# An antibody Fv against a Streptomyces carrier domain

The site on this carrier domain-containing protein from Streptomyces poses a mixed chemical problem. Its largely helical surface exposes leucine, isoleucine and methionine beside hydroxyl groups and acidic side chains. A binder has to cover the nonpolar surface while leaving the polar groups with either water or a partner.

Target sequence: MLNARESIEAEIVRLVQGAGGDAPALSLTTDLVGLGLTSLMFAELLIGMEMELGVDPFQGETSIVEMRTVGDLVTAYDDALAAASARA

Starting Fv: VH: QVQLVQSGAEVKKPGSSVKVSCKASGGSLRNYAISWVRQAPGQGLEYLGEVAPRYGLANYNKKFKGRVTITADKSTSTAYMELSSLRSEDTAVYYCARTIIRRGNRKYDFDYWGQGTMVTVSS VL: DVVMTQSPLSLPVTLGQPASISCRSSQSLVNSNGINYLNWFQQRPGQSPRRLIYKASNRDSGVPDRFSGSGSGTDFTLKISRVEAEDVGVYYCMQGLYNPPTFGQGTKLEIK

The two are predicted to dock like this:
Amino acid sequence: MLNARESIEAEIVRLVQGAGGDAPALSLTTDLVGLGLTSLMFAELLIGMEMELGVDPFQGETSIVEMRTVGDLVTAYDDALAAASARA
Amino acid sequence: QVQLVQSGAEVKKPGSSVKVSCKASGGSLRNYAISWVRQAPGQGLEYLGEVAPRYGLANYNKKFKGRVTITADKSTSTAYMELSSLRSEDTAVYYCARTIIRRGNRKYDFDYWGQGTMVTVSS
Amino acid sequence: DVVMTQSPLSLPVTLGQPASISCRSSQSLVNSNGINYLNWFQQRPGQSPRRLIYKASNRDSGVPDRFSGSGSGTDFTLKISRVEAEDVGVYYCMQGLYNPPTFGQGTKLEIK
Repeated sequence: MLNARESIEAEIVRLVQGAGGDAPALSLTTDLVGLGLTSLMFAELLIGMEMELGVDPFQGETSIVEMRTVGDLVTAYDDALAAASARA
Repeated sequence: QVQLVQSGAEVKKPGSSVKVSCKASGGSLRNYAISWVRQAPGQGLEYLGEVAPRYGLANYNKKFKGRVTITADKSTSTAYMELSSLRSEDTAVYYCARTIIRRGNRKYDFDYWGQGTMVTVSS
Repeated sequence: DVVMTQSPLSLPVTLGQPASISCRSSQSLVNSNGINYLNWFQQRPGQSPRRLIYKASNRDSGVPDRFSGSGSGTDFTLKISRVEAEDVGVYYCMQGLYNPPTFGQGTKLEIK
């Protein structure tokens, strides 16, 4: 079972390669703007992550436009997963 | 049936700005993007950019960098395209078009189009 | 940007006869999943574009079966088996894989 970081990074690689790009080298500090993801690709990423992880951290107060790095996404999903577990 | 309804025609002077709206109606619009495409008289089609209203995410054709701003208001299901520093070559019909976003290899669809908004730039 | 080249640019056709439009891309439009991100649009005089074909060969709902798309990679074809008066207009191919999406120059279909 992949953790949130592994799932997010795998999905990003799949989206970039699916658009004809080379597999990007990813780290928690990788800038999302620099990955060349269109708004369609970002939205597809978020929909895919909701399907895999069962949470959507961007429905409420947290905004996707505040996310600058891969690490920011990982933190947002980790926080949403922790919140979902606390309610269970 | 989903419809994309655009604002009316505009006549503008060079150097000014224009803002065109595109309202989606007639169904659920969850998980889609609204793209903007223009057509100069007697010419072909040219993509300007897009917005994903659910997330507020926008991207632009680099050709229009610094002149185009695309936004959305998800509460009214409306997207907006603003083009600044207008020139005579910006005279065109401006269309909005839809792409459904879902997991898979679906990219740019443009399955539904608005009726178009004529923008005329003249001295 | 990916260049889309259509041929012919002007296509006069006799009613009831077949028509064929070619579209070539400067880059392959197929990715690792085998899907070709090539769409065809029809623009009737005075109207907005209408999608006819998506993913190279899939006909949209409500599009007559006399329209068909084929091809893969860089070379694509739109065929109309029997041209009708309502088919007059301009036809565009579009690649939807790369940012920005780009269109062919258009093919003007006319009844001669």

All structures here are modelled, and every effect on binding comes from a calculation on the interface, not from a measurement. Antibody residues are marked VH or VL and numbered sequentially along each chain. Each mutant is built on, and compared with, the best design so far, called the incumbent.

## 1. VH N31M

VH N31, in CDR-H1, only grazes target I47. Methionine is predicted to be tolerated, without advantage, so the starting design remains the incumbent. The new side chain rests against I47, and VH R30 gains a salt bridge to target E50. These added contacts do not translate into a better rank.

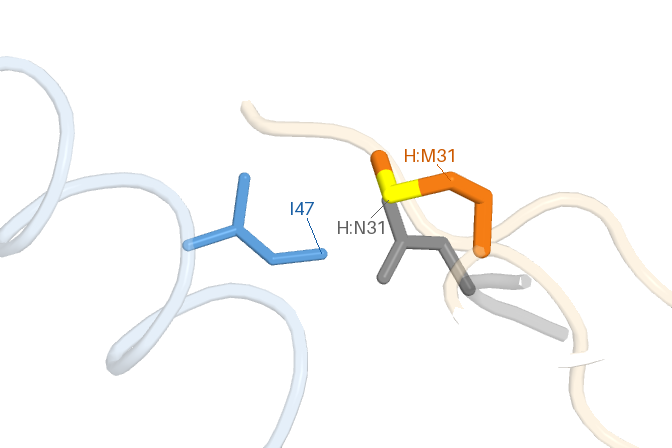
VH N31M beside target I47, with the old side chain in gray, the new one in orange and the target in blue. These views use one predicted model apiece and draw its polar contacts as dashes; only those that persist from model to model count as bonds in the text.

## 2. VH G104Q

VH G104, in CDR-H3, hydrogen-bonds through its backbone to target E44. The glutamine mutant ranks worse and is set aside. Its placement is too uncertain for contacts to be read. The loop may need a backbone shape that glycine adopts easily, or there may be too little room for a long side chain.

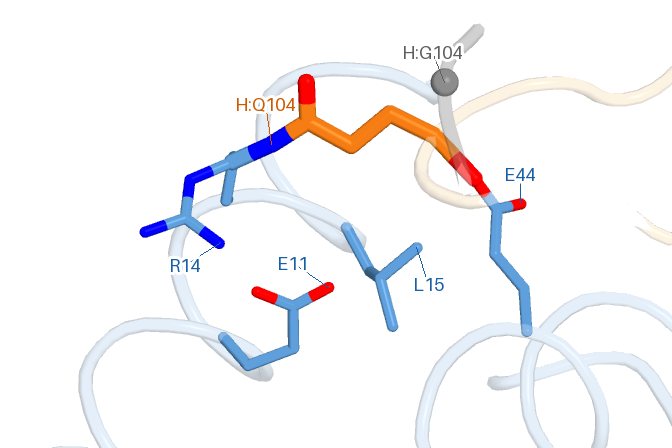
VH G104Q with target E11, R14, L15 and E44.

## 3. VH R106S

VH R106, further along CDR-H3, makes only marginal contact with target E44. Serine is predicted to strengthen binding, and this mutant becomes the incumbent.

VH S106 sits against E44 and hydrogen-bonds to it. Elsewhere, VH Y55 gains contact with target F58, while VH E50 loses its packing against target S39. Arginine might seem the natural partner for glutamate, but it forms no salt bridge here. A small residue probably fits closer to the helix.

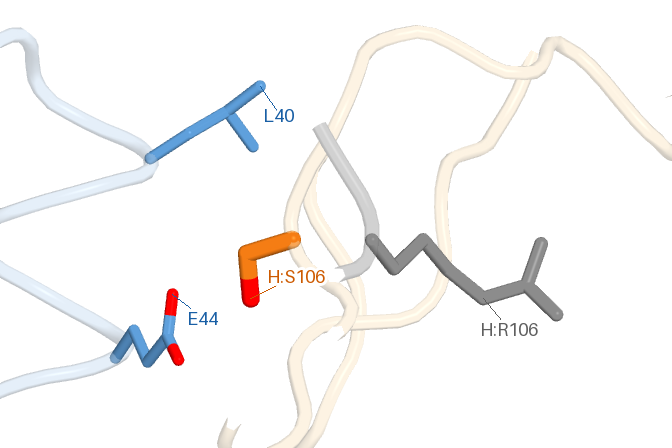
VH R106S with target L40 and E44.

## 4. VH A33V

In the incumbent, VH A33 of CDR-H1 just brushes target L40. Valine leaves predicted affinity about the same, and alanine stays. The larger side chain packs against L40, while VH E50 shifts its hydrogen bonding from the target S39 side chain to the backbone of S39 and L40. VL N31 also loses its bond to target G18, so gains and losses may cancel.

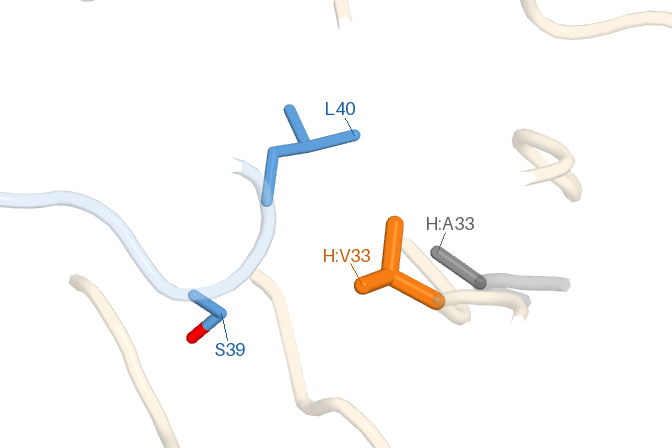
VH A33V with target S39 and L40.

## 5. VL N31L

VL N31, in CDR-L1, hydrogen-bonds to the backbone of target G18. The leucine mutant ranks level with the incumbent and is not kept. Leucine trades the bond for nonpolar contact with G18, which suggests that the bond is worth little more than simple packing.

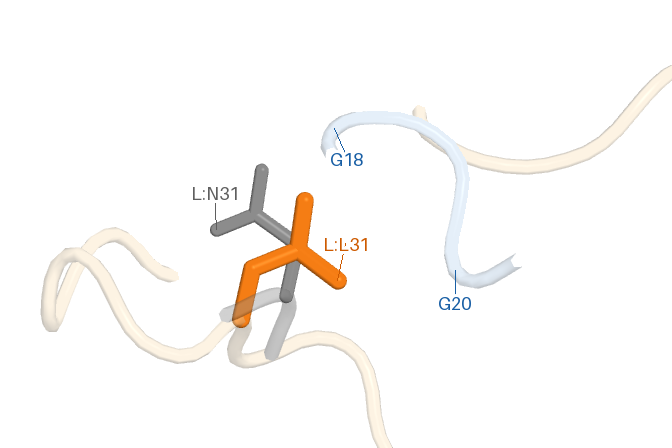
VL N31L with target G18 and G20.

## 6. VL S32Y

The neighboring VL S32 has no persistent contact with the target. The calculation neither favors nor disfavors tyrosine, so serine remains. The ring reaches target G18, and VH S106 picks up contact with target L40. Touching a glycine at the rim probably buries too little surface to matter.

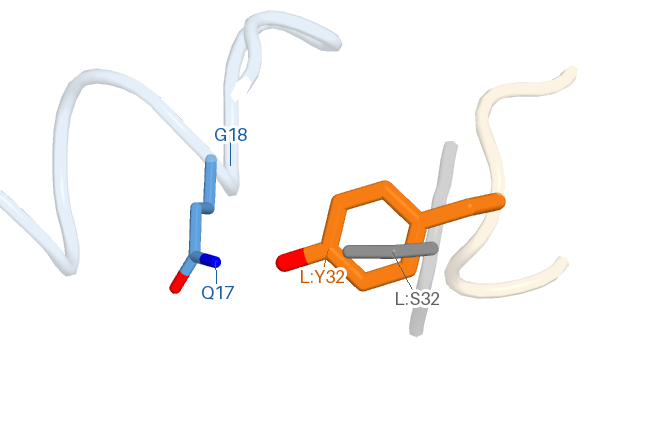
VL S32Y with target Q17 and G18.

## 7. VH I101W

VH I101, in CDR-H3, lies among target L40, A43, E44 and I47. With tryptophan, predicted affinity is far lower, and the change is rejected. No reliable bound arrangement emerges. Isoleucine already spans successive turns of the helix, so a bulky indole probably cannot fit without pushing the partners apart.

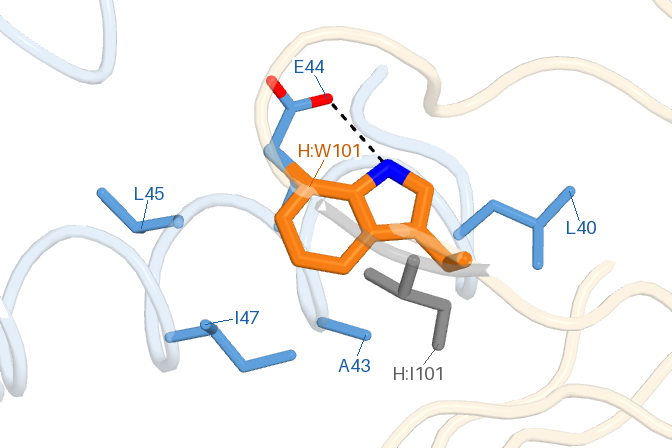
VH I101W with target L40, A43, E44 and I47.

## 8. VH R103F

VH R103, in CDR-H3, forms salt bridges with target E11 and E52 and touches G48, but also lies near the positive target R14. Phenylalanine ranks about the same and is not adopted. It packs against target E11, G48 and M51. The VH N105 backbone gains a bond to target E44, while VL N31 loses its bond to target G18. New packing and relief of repulsion may offset the lost salt bridges.

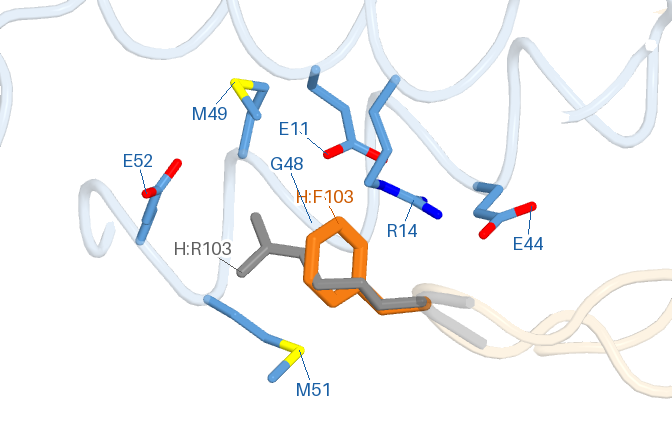
VH R103F with target E11, R14, G48, M51 and E52.

## 9. VH E50W

VH E50, in CDR-H2, hydrogen-bonds to target S39 and lies against L40. Tryptophan is predicted to be severely damaging, and the incumbent stands. The model gives no dependable geometry for this mutant. The likely costs are crowding and the loss of an acceptor for the serine hydroxyl, though this change cannot separate them.

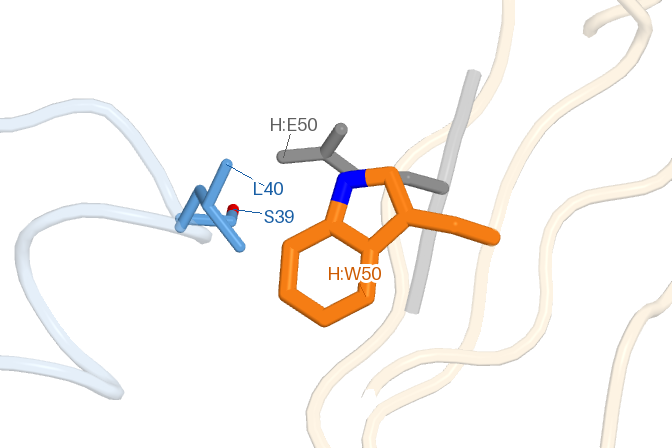
VH E50W with target S39 and L40.

## 10. VL S32Q

Glutamine replaces VL S32, which has no steady partner on the target. Predicted binding is essentially unchanged, so serine is retained. Glutamine reaches target Q17, and VH S106 adds contact with target L40 and a backbone bond to E44. VL N31, however, loses its bond to target G18. As with tyrosine, extra reach at this edge seems to buy little.

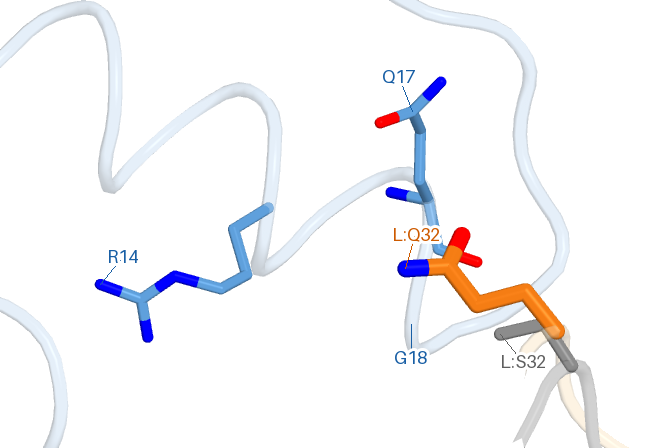
VL S32Q with target R14, Q17 and G18.

## 11. VL N31T

Threonine replaces VL N31, the hydrogen-bond partner of the target G18 backbone. The change is predicted to be neutral and is not carried forward. Threonine scarcely reaches G18. VH S106 gains contact with target L40 and a backbone bond to E44, as VH E50 loses contact with L40. Together with the leucine mutant, this suggests that the G18 bond is dispensable.

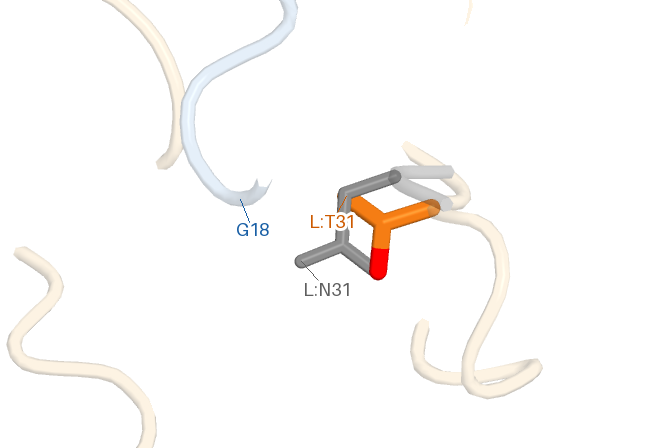
VL N31T with target G18.

## 12. VH S106A

VH S106 touches target E44 and hydrogen-bonds to it. Alanine ranks alongside serine, which stays. It keeps the packing and bonds to E44 through its backbone, while VH E50 loses contact with target L40. The earlier gain at this position therefore probably owes more to small size, or to removing arginine, than to the hydroxyl.

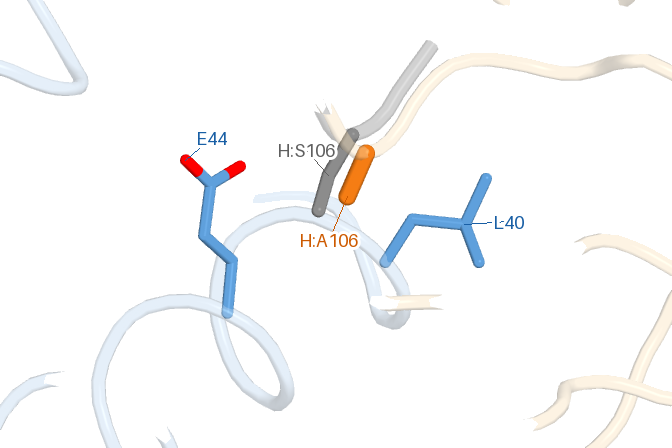
VH S106A with target L40 and E44.

## 13. VH R103Y

Tyrosine replaces VH R103, which pairs with target E11 and E52, touches G48 and sits near R14. Predicted affinity holds steady, and arginine is kept. Tyrosine hydrogen-bonds to target E11 and packs against E11, R14, G48 and M51. Among other shifts, VH Y55 exchanges target F58 for I64, and the VH N105 backbone bonds to target E44. This patch appears to accept rings and charge pairing about equally.

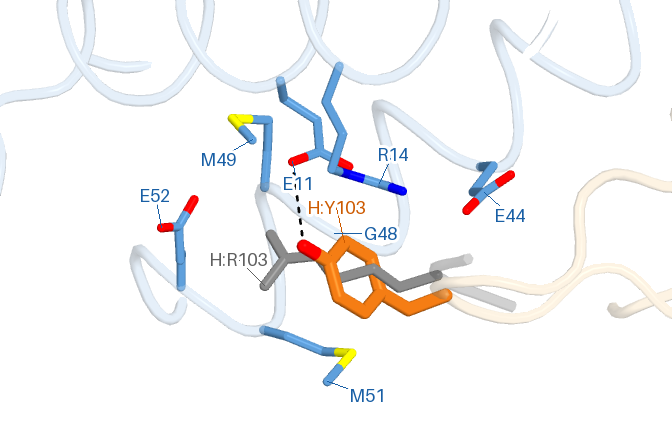
VH R103Y with target E11, R14, G48, M51 and E52.

## 14. VH Y108I

VH Y108, in CDR-H3, leans on target L40. Isoleucine is predicted to be tolerated but does not displace the incumbent. It preserves the L40 contact, and VH R103 gains contact with target M51. Nonpolar cover seems sufficient here, with no evident need for the ring or its hydroxyl.

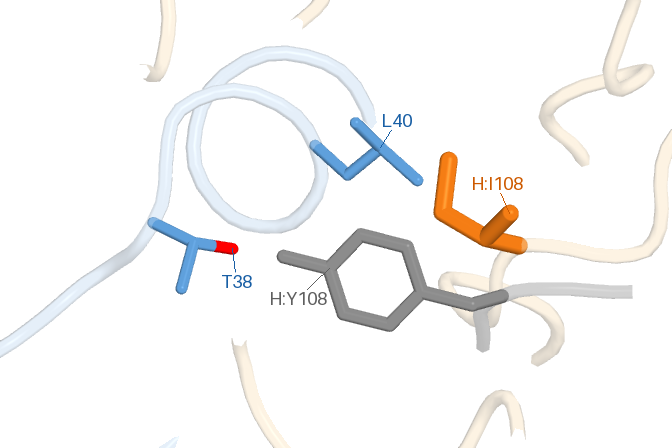
VH Y108I with target T38 and L40.

## 15. VH I101V

Valine shortens VH I101, which contacts target L40, A43, E44 and I47. The rank hardly moves, and isoleucine stays. Valine keeps the same partners. Nearby, VH E50 switches its bond to the target S39 backbone, the VH L57 backbone bonds to S39, and VH Y55 loses target F58. Given the tryptophan result, the position seems to suit compact, branched side chains.

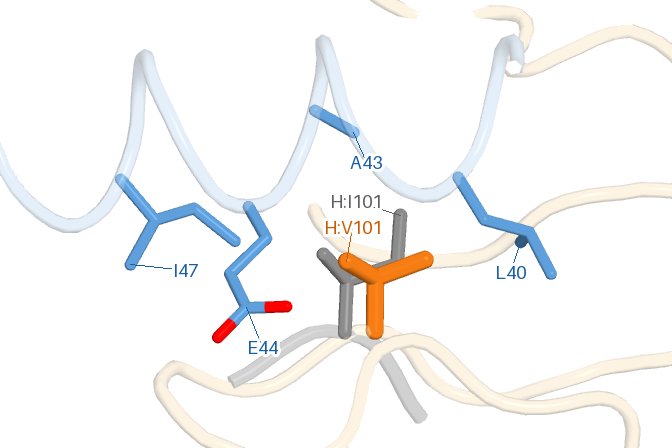
VH I101V with target L40, A43, E44 and I47.

## 16. VH A52V

VH A52, in CDR-H2, is only just within reach of target A43. The calculation favors valine, and this mutant takes over as the incumbent. Valine packs against both S39 and A43 of the target, probably filling a gap beside the helix. VL N31 loses its bond to target G18, which again suggests that this bond matters little.

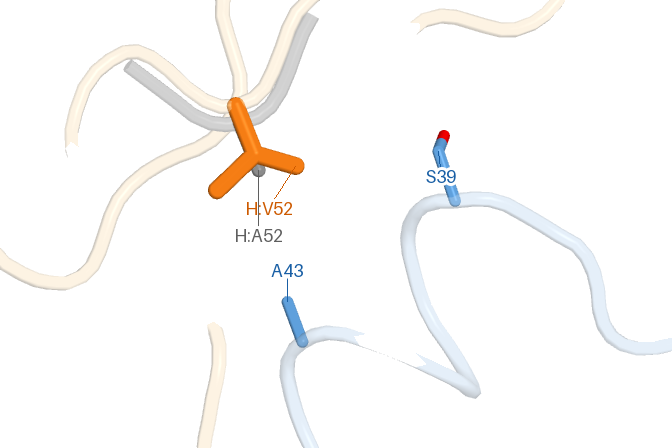
VH A52V with target S39 and A43.

## 17. VH E50D

Aspartate shortens VH E50, which hydrogen-bonds to target S39 and touches L40. Predicted affinity is higher, so the change joins the incumbent. VH D50 keeps the S39 bond and gives up contact with L40, which VH S106 now touches. The contacts alone do not explain the gain. A shorter, less flexible carboxylate may fit a tight space with less strain, consistent with the poor rank of tryptophan.

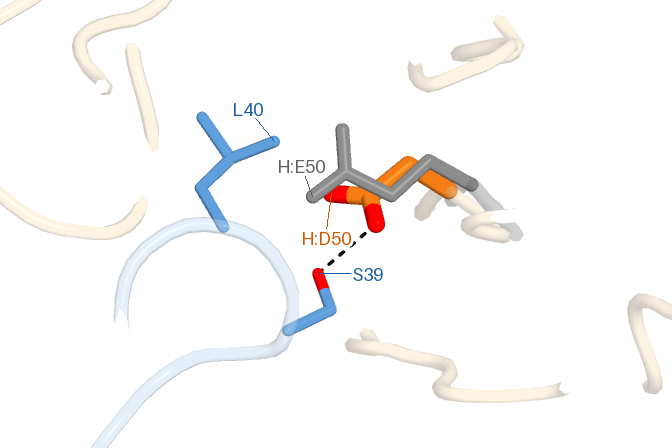
VH E50D with target S39 and L40.

## 18. VH Y55F

VH Y55, in CDR-H2, lies against target A43, L46 and F58. Removing its hydroxyl makes no appreciable difference to predicted binding, and tyrosine is retained. Phenylalanine holds A43 and L46 but loses F58, so the ring probably does most of the work.

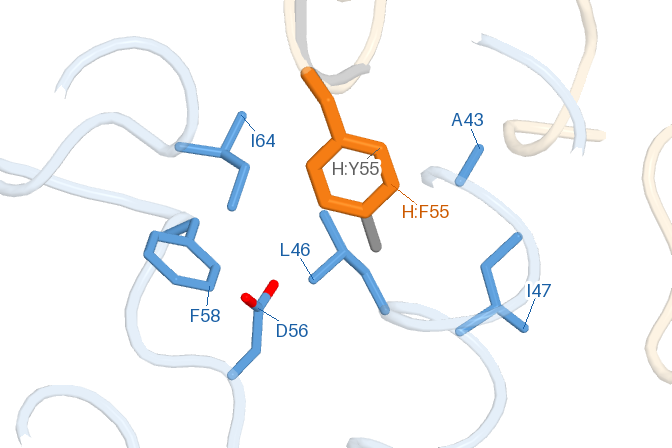
VH Y55F with target A43, L46, I47, D56, F58 and I64.

## The final design

The best design carries VH E50D/A52V/R106S, with VL unchanged. It ranks far better than the start, and its interface is predicted with confidence.

Final Fv: VH: QVQLVQSGAEVKKPGSSVKVSCKASGGSLRNYAISWVRQAPGQGLEYLGDVVPRYGLANYNKKFKGRVTITADKSTSTAYMELSSLRSEDTAVYYCARTIIRRGNSKYDFDYWGQGTMVTVSS VL: DVVMTQSPLSLPVTLGQPASISCRSSQSLVNSNGINYLNWFQQRPGQSPRRLIYKASNRDSGVPDRFSGSGSGTDFTLKISRVEAEDVGVYYCMQGLYNPPTFGQGTKLEIK

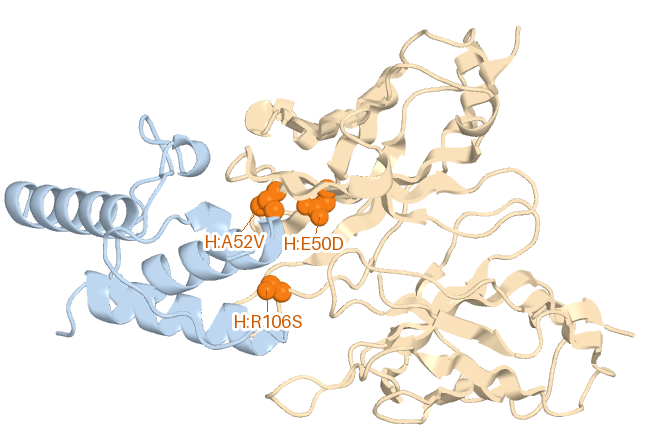
The whole final complex, with the target in pale blue, the Fv in pale orange and the side chains of VH E50D/A52V/R106S as orange spheres.

## What this target wants

The predictions favor an interface carried mainly by CDR-H2 and CDR-H3 along the target helix from S39 to I47. VH T99, I101, S106 and Y108 surround target L40, while VH V52, Y55, L57 and I101 cover target A43. Salt bridges flank this core, from VH R30 to target E50, from VH R54 to target E50 and D56, and from VH R103 to target E11 and E52. The roles of VH R30, R54, L57 and T99 rest on modelled contacts alone.

Near the helix, the calculation favors closely matched size: a short carboxylate at VH 50 for target S39, valine over alanine at VH 52, isoleucine or valine at VH 101, and serine or alanine at VH 106 beside target E44. There is more freedom elsewhere. VH 55 accepts tyrosine or phenylalanine, VH 108 tyrosine or isoleucine, and VH 103 arginine, phenylalanine or tyrosine.

The predictions argue strongly against tryptophan at VH 50 or 101, and favor keeping glycine over glutamine at VH 104. Added packing from CDR-H1 or CDR-L1 brings no predicted benefit in these mutants, so a new contact alone is not a reason to keep a change.